Edits to a minibinder against a Nocardioides CRP-like cAMP-binding protein

Target sequence: MVRTTEHLLRSVPALADCSPRELRRMAALMDVVALRPGAALTTEGEFENQAFLLVEGQVGVRVGDDLVAVLGPGELVGELGVIDRRLPRTATVTAMTPVTACVLTPRGFDSLRRGFPAVAALVDRTVAAREESLAG

Starting binder: SKKEEIKKIKEKLMINEEEVEELREKAKEGVSLEKLFLAFQEYAKKNGLKIPDPEKGGMSWWEVSKKFIKLIKLLK

Predicted structure:
């Protein structure tokens, strides 16, 4: 059975209270990708023009050879690169397991952020949490 | 101190002394941080711990993993 983007979004806790109509509107702004272990979502030193919302699996965040964090379902990757703020383009993010993610262009990301309070809240929490960690 | 920091992380991750010692042993055997974290995640899920399970209202993966990585480095 092929899982729809709407179905995948339903599993994201931050979006649990979104209506089916809202989820369909969100789904129209994104694509779904499947990544094998070892595949890169972002690469340190490169321009990043995509954000990812993780649905399944875990990814490792590295600066140089050092693992500095692990991200999992319900979390964003590359959001700061789209906003151009705190997650440095100096981090490589790679799949540690098989990963399913929703992929957003900068326009798609901005549209979601402006159009859906649940997404705006998720982005704000993500930025705040990662600013605290980067400061430390 | 190192001891105090380990104690604080243990409390936040809700792991006991026996589990910490197992992590120390595996880290010294050369098991990668990635494998240790994934094993910890499976253990936490199996035992109904809040961490790392954002669906149950626990800390984010980012927050849990930062603390976990710091713990492993302190245990080595």
């Amino acid at each position: 059975m092929v899982r729809t983007t709407e179905h995948l979004l339903r599993s994201v806790p931050a979006l649990a209270d979104c209506s089916p109509r809202e989820l369909r509107r969100m789904a129209a702004l994104m694509d779904v990708v499947a990544l094998r272990p070892g595949a890169a979502l972002t690469t340190e030193g490169e321009f990043e023009n995509q954000a990812f919302l993780l649905v399944e699996g875990q990814v490792g965040v590295r600066v140089g050879d050092d693992l500095v964090a692990v991200l999992g379902p319900g979390e964003l990757v590359g959001e700061l690169g789209v906003i151009d703020r705190r997650l440095p383009r100096t981090a490589t993010v790679t799949a540690m397991t098989p990963v399913t993610a929703c992929v957003l262009t900068p326009r798609g990301f901005d549209s979601l952020r402006r159009g859906f309070p649940a997404v705006a809240a998720l982005v704000d929490r993500t930025v705040a949490a990662r600013e605290e960690s980067l400061a430390g | 101190s190192k001891k105090e920091e380990i104690k604080k992380i243990k409390e936040k991750l809700m792991i006991n002394e026996e589990e910490v010692e197992e992590l120390r042993e595996k880290a010294k055997e050369g098991v990668s941080l990635e494998k240790l974290f994934l094993a910890f995640q499976e253990y936490a899920k199996k035992n109904g711990l809040k961490i790392p399970d954002p669906e149950k209202g626990g800390m984010s993966w980012w927050e849990v993993s930062k603390k976990f990585i710091k713990l492993i480095k302190l245990l080595k």

The site on the target centers on strand residues Leu67 to Leu71, with Arg62, Glu75, loop residues Met96 and Thr97, and helix residues Arg130 and Ser133 around them. The 76-residue binder meets it mainly through helix 3 (positions 33 to 38) and helix 4 (positions 61 to 69). All structures and binding changes here are computed, with nothing measured in the lab. Each mutant is built on, and compared with, the best design so far.

The first mutant is p.Glu34Arg/p.Phe37Leu. Binder Glu34 forms a salt bridge with target Arg62, and binder Phe37 rests on target Val70. The predicted effect is a large impairment. Arg34 finds no stable partner and Leu37 only grazes Val70. Charge repulsion and a smaller hydrophobic surface may both contribute.

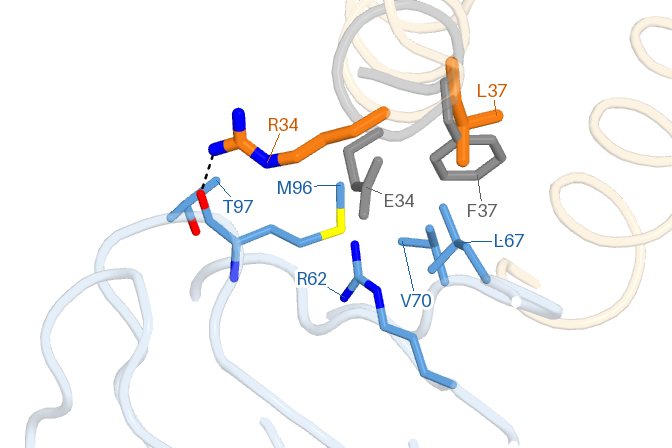
The p.Glu34Arg/p.Phe37Leu edits near target Arg62, Leu67 and Val70, with old side chains gray, new ones orange and target residues blue. Only one of the repeated predictions is pictured each time, with dashes for its possible hydrogen bonds; the text counts only contacts that most of the models share.

In p.Ser60Arg/p.Lys66Arg, the original serine brushes target Glu75, and the lysine brushes target Val68, Ala69 and Ser133. The pair is expected to weaken the complex. Arg66 gains a hydrogen bond to the Val68 backbone, but Arg60 lies near target Arg125, where like charges may outweigh that gain.

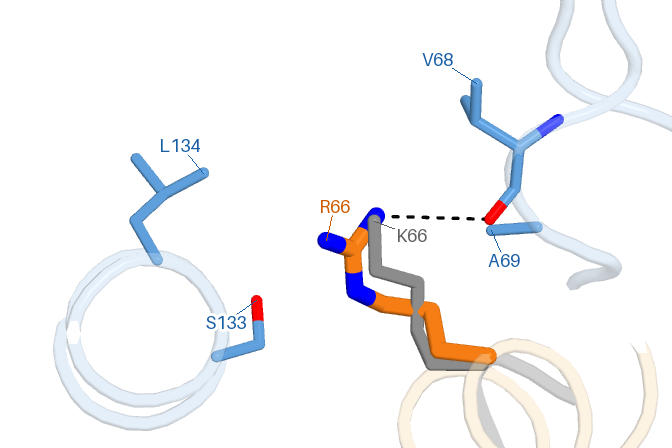
The p.Lys66Arg edit with target Val68, Ala69 and Ser133.

The p.Glu34Lys/p.Trp61Arg mutant replaces the salt-bridging glutamate and a helix 4 tryptophan that covers target Leu71, Gly72, Pro73 and Glu75. Predicted affinity falls sharply. Lys34 makes no lasting contact, and Arg61 retains only Leu71. A flexible, charged chain is probably a poor substitute for a flat ring here, although the charge reversal at 34 could also account for the loss.

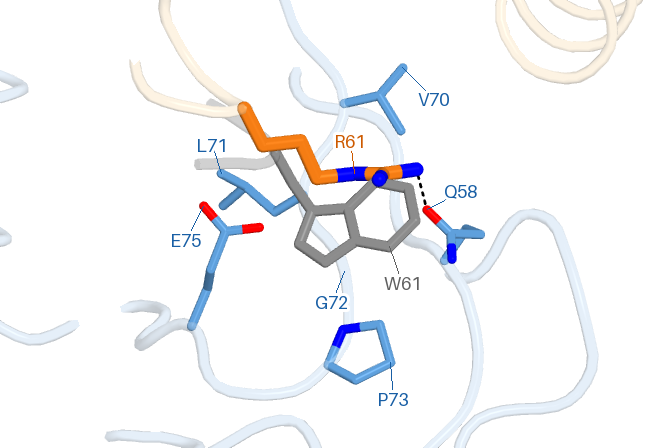
The p.Trp61Arg edit with target Leu71, Gly72, Pro73 and Glu75.

Next, p.Trp61Tyr/p.Trp62Phe/p.Lys66Gln edits that same tryptophan, the loosely engaged lysine, and binder Trp62, which lies against target Ala69, Leu71 and Arg130 and hydrogen-bonds to target Ser133. The mutant is expected to surpass the starting design, and all three edits are carried forward. Tyr61 adds contact with target Gln58, while Phe62 reaches target Ala129 and pairs backbone to backbone with target Val70. Binder Gln66 now supplies the Ser133 bond, and binder Ser60 bonds to target Glu75. Smaller rings may seat helix 4 better, but no edit can be credited alone.

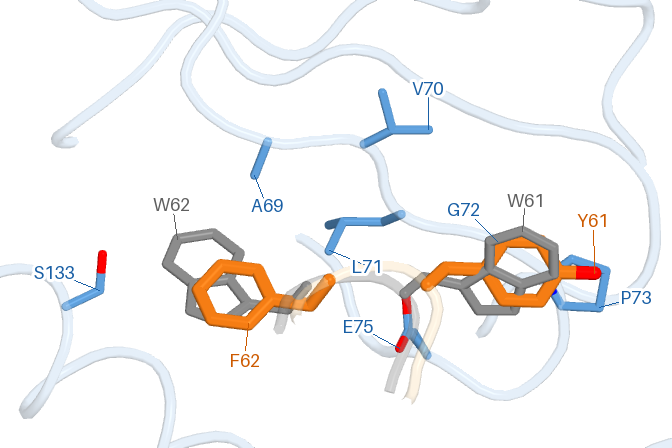
The p.Trp61Tyr/p.Trp62Phe edits with target Ala69, Leu71, Glu75 and Ser133.

The p.Glu34Ile/p.Phe37His/p.Ser60Thr mutant changes the binder's partners for target Arg62, Val70 and Glu75, respectively. A large impairment is probable. His37 still lies on Val70, but Ile34 touches only target Met96, and Thr60 loses the hydrogen bond. The missing polar interactions are the likely cost.

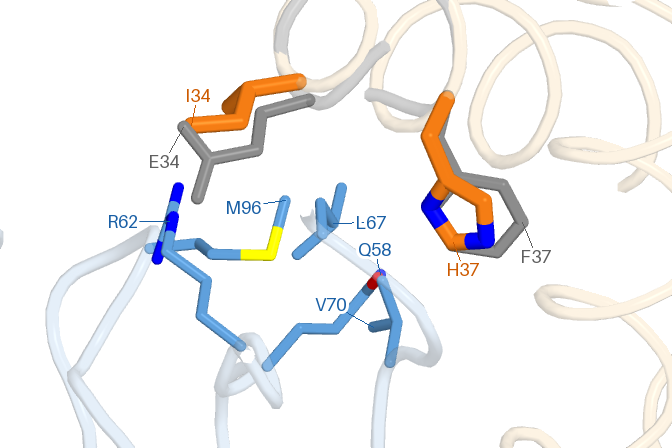
The p.Glu34Ile/p.Phe37His edits with target Arg62, Val70 and Met96.

In p.Leu33Trp/p.Glu55Leu/p.Ile69Ser, the original leucine and isoleucine both contact target Leu67, the isoleucine also meets target Val68, and the loop glutamate touches target Pro13. These edits are expected to weaken the complex greatly. Trp33 spreads along the target strand and bonds to its backbone, Leu55 stays on Pro13, and Ser69 disengages. The new tryptophan contacts apparently cannot replace the isoleucine's hydrophobic packing, or bring strain of their own.

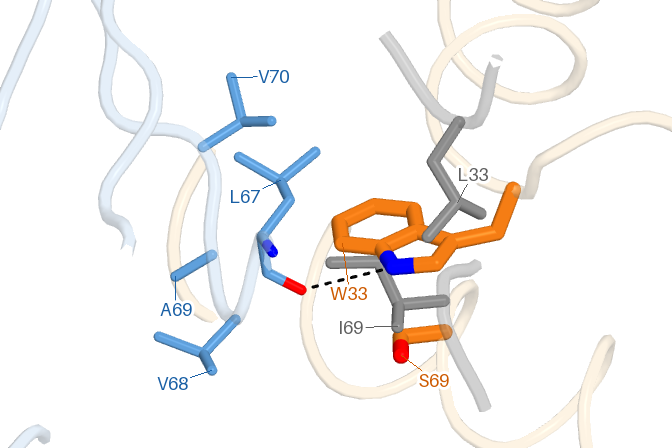
The p.Leu33Trp/p.Ile69Ser edits with target Leu67 to Val70.

The p.Leu33Gly/p.Ser60Asn/p.Phe62Ala mutant alters the leucine on target Leu67, the serine bonded to target Glu75, and the ring lying between the target's strand and helix. Modelled affinity decreases steeply. Gly33 and Asn60 hardly reach their partners, and Ala62 keeps only a backbone bond to Glu75. The binder shifts and its Glu34 loses the salt bridge, plausibly because two hydrophobic supports are gone.

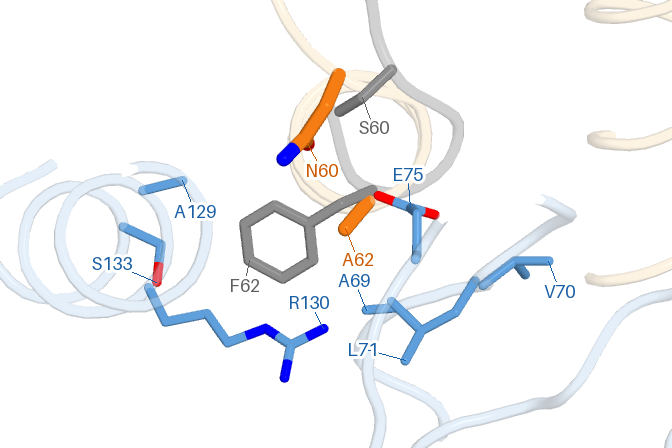
The p.Ser60Asn/p.Phe62Ala edits with target Leu71, Glu75 and Arg130.

With p.Glu34Ala/p.Glu55Asp, two acids are shortened, one bridging to target Arg62 and one touching target Pro13. The mutant is expected to fall short of the best design so far. Ala34 has only marginal contact with target Arg62, Leu67 and Met96, and Asp55 has no persistent partner. Loss of the salt bridge is the likelier cause.

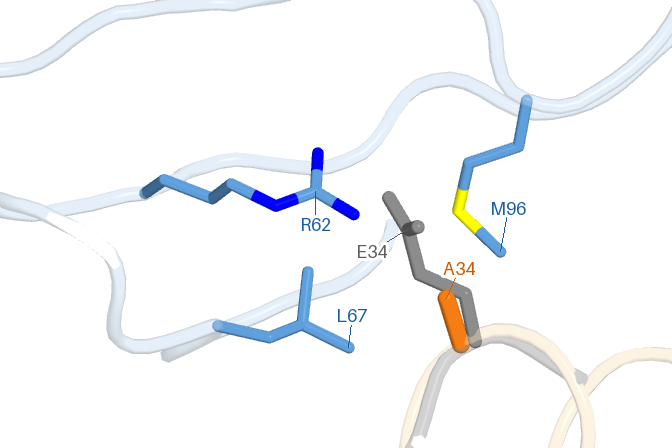
The p.Glu34Ala edit with target Arg62, Leu67 and Met96.

The p.Leu38Tyr/p.Ser65Tyr mutant enlarges a helix 3 leucine resting on target Met96 and Thr97, and a helix 4 serine bonded to the backbone of target Val70. The prediction is a severe impairment. No reliable binding arrangement emerges, so new contacts cannot be assigned. A serine that close to the strand may leave no room for a ring.

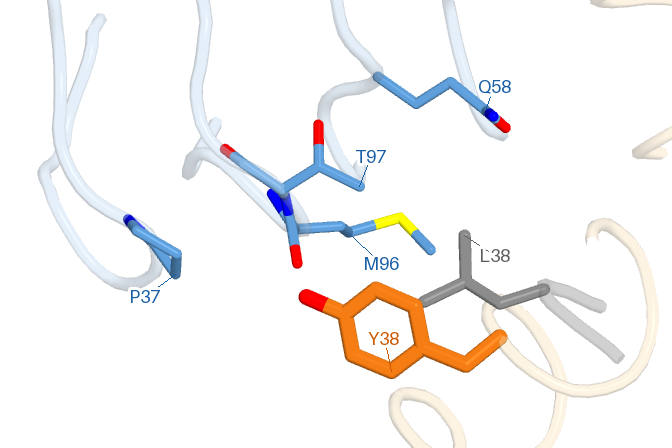
The p.Leu38Tyr edit, overlaid on the earlier design's pose, with target Met96 and Thr97.

In p.Glu34Leu/p.Phe37Ile, aliphatic chains replace the acid at target Arg62 and the ring on target Val70. The complex is expected to be much weaker. The binder's placement is again uncertain, so contacts offer no explanation, though leucine cannot form a salt bridge.

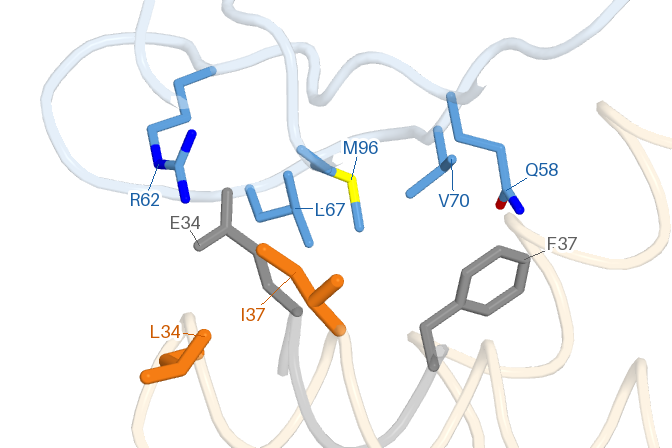
The p.Glu34Leu/p.Phe37Ile edits, overlaid on the earlier design's pose, with target Arg62, Leu67 and Val70.

The p.Glu34Pro/p.Ile69Val mutant edits the same acid and trims the isoleucine on target Leu67 and Val68. Computed affinity drops markedly. Val69 preserves both contacts, whereas Pro34 holds none. This points toward the proline, which removes the charge and may distort helix 3.

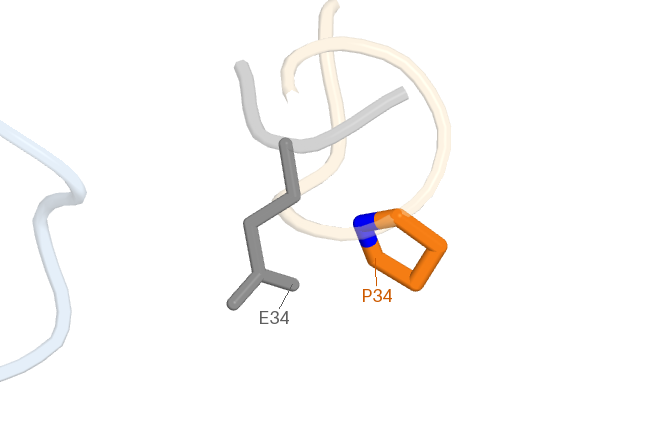
The p.Glu34Pro edit, with the old binder overlaid on the new pose and no target residue near enough to draw.

In p.Phe62Trp/p.Ile69Tyr, larger rings replace the phenylalanine against target Ala129 and Arg130 and the isoleucine on target Leu67 and Val68. The mutant is expected to fall far below the best design so far. Tyr69 extends to target Ala69 and Val70. Trp62 gains target Val61 but loses Ala129 and its backbone bond to target Glu75. The added bulk may unseat helix 4 despite the new contacts.

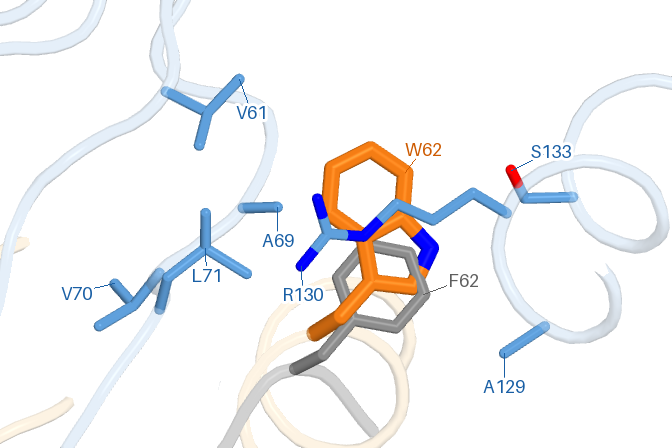
The p.Phe62Trp edit with target Val61, Leu71, Ala129 and Arg130.

The p.Glu55Gly/p.Phe62Tyr mutant removes the side chain touching target Pro13 and adds a hydroxyl to the ring beside target Ser133. An improvement is probable, and both edits are carried forward. Tyr62 keeps the phenylalanine's contacts and adds a hydrogen bond to Ser133, while Gly55 scarcely meets Pro13. The hydroxyl is a plausible source of the gain, but a more flexible loop could also help.

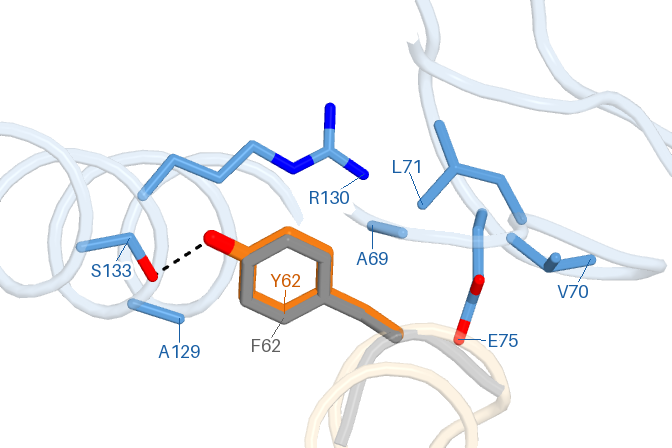
The p.Phe62Tyr edit with target Leu71, Ala129, Arg130 and Ser133.

The p.Pro52Glu/p.Asp53Ser/p.Lys76Gln mutant changes three loop residues that have no regular contact with the target. It is expected to weaken the complex. Only Ser53 comes within reach, grazing target Pro13, Pro73 and Gly74. The binder moves, and its Tyr61 loses hold of target Glu75. The effect is probably indirect, perhaps through the shape of the loop before helix 4.

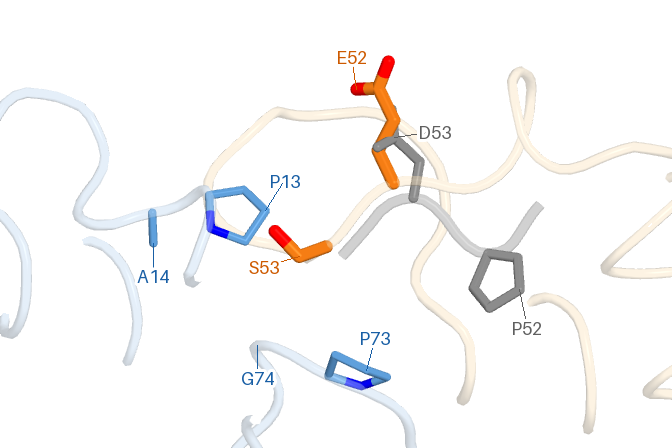
The p.Pro52Glu/p.Asp53Ser edits, with the old binder overlaid on the new pose, near target Pro13, Pro73 and Gly74.

In p.Phe37Trp/p.Tyr61Leu/p.Tyr62Phe, the three original rings contact target Val70, the target stretch from Leu71 to Glu75, and target Ser133 with its neighbors, respectively. Predicted affinity decreases. Trp37 adds a hydrogen bond to target Gln58, but Leu61 loses target Pro73 and Glu75, and Phe62 loses its bonds to Ser133 and Val70. The weakened helix 4 contacts probably outweigh the gain.

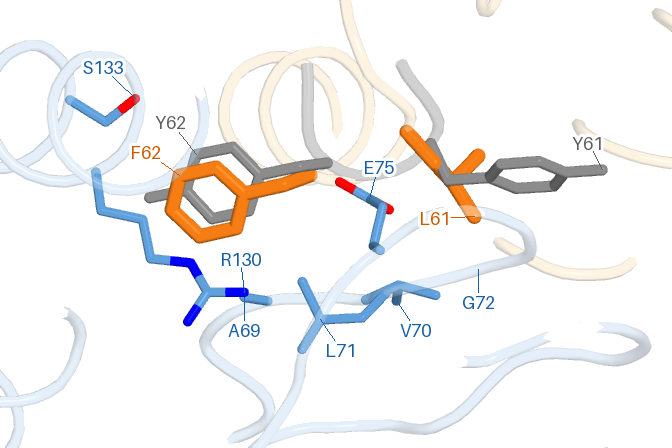
The p.Tyr61Leu/p.Tyr62Phe edits with target Leu71, Gly72, Glu75 and Ser133.

The p.Glu34Met/p.Tyr62Phe mutant removes the charge paired with target Arg62 and the hydroxyl bonded to target Ser133. It is expected to fall well short of the best design so far. Met34 touches only target Met96, and Phe62 lacks the Ser133 bond. Because phenylalanine served at 62 in an earlier leading design, the lost salt bridge likely explains more of the drop.

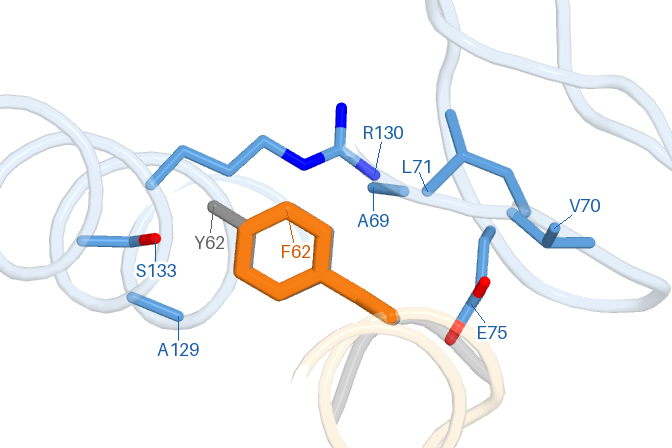
The p.Tyr62Phe edit with target Leu71, Arg130 and Ser133.

The best design overall carries p.Glu55Gly/p.Trp61Tyr/p.Trp62Tyr/p.Lys66Gln relative to the start and is predicted to bind far better. Its confidently modelled interface also includes a salt bridge between binder Lys56 and target Asp17.

Final binder: SKKEEIKKIKEKLMINEEEVEELREKAKEGVSLEKLFLAFQEYAKKNGLKIPDPGKGGMSYYEVSQKFIKLIKLLK

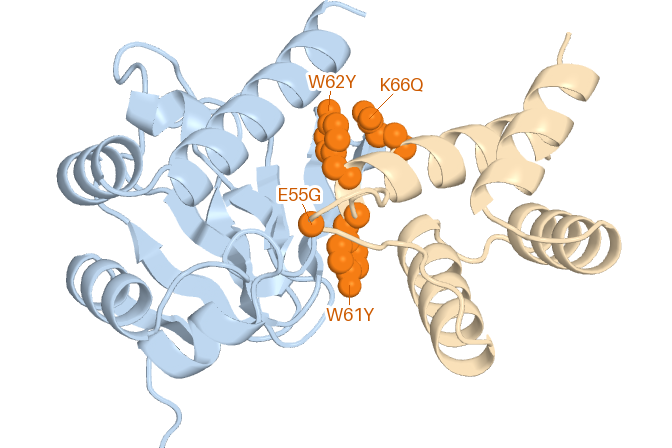
The final complex, with the target pale blue, the binder pale orange and side chains that differ from the start as orange spheres.

For this target, the predictions favor a glutamate at binder position 34, facing target Arg62. Every mutant that replaces it fares worse, although each also carries other edits. They favor single aromatic rings at binder positions 61 and 62, with tyrosine at both in the best design, to cover the target surface around Leu71 and reach target Ser133. A neutral polar residue, Gln66, also suits Ser133. Binder Leu33, Phe37, Leu38 and Ile69 supply hydrophobic packing on the target strand and Met96 loop, while the small binder Ser65 bonds to the strand backbone. The predictions disfavor positive charge at binder positions 34, 60 and 61, stripping the side chains at 33 and 62, and added bulk at 38, 65 and 69, though all were tested only in combination. They also suggest caution with loop residues that never touch the target.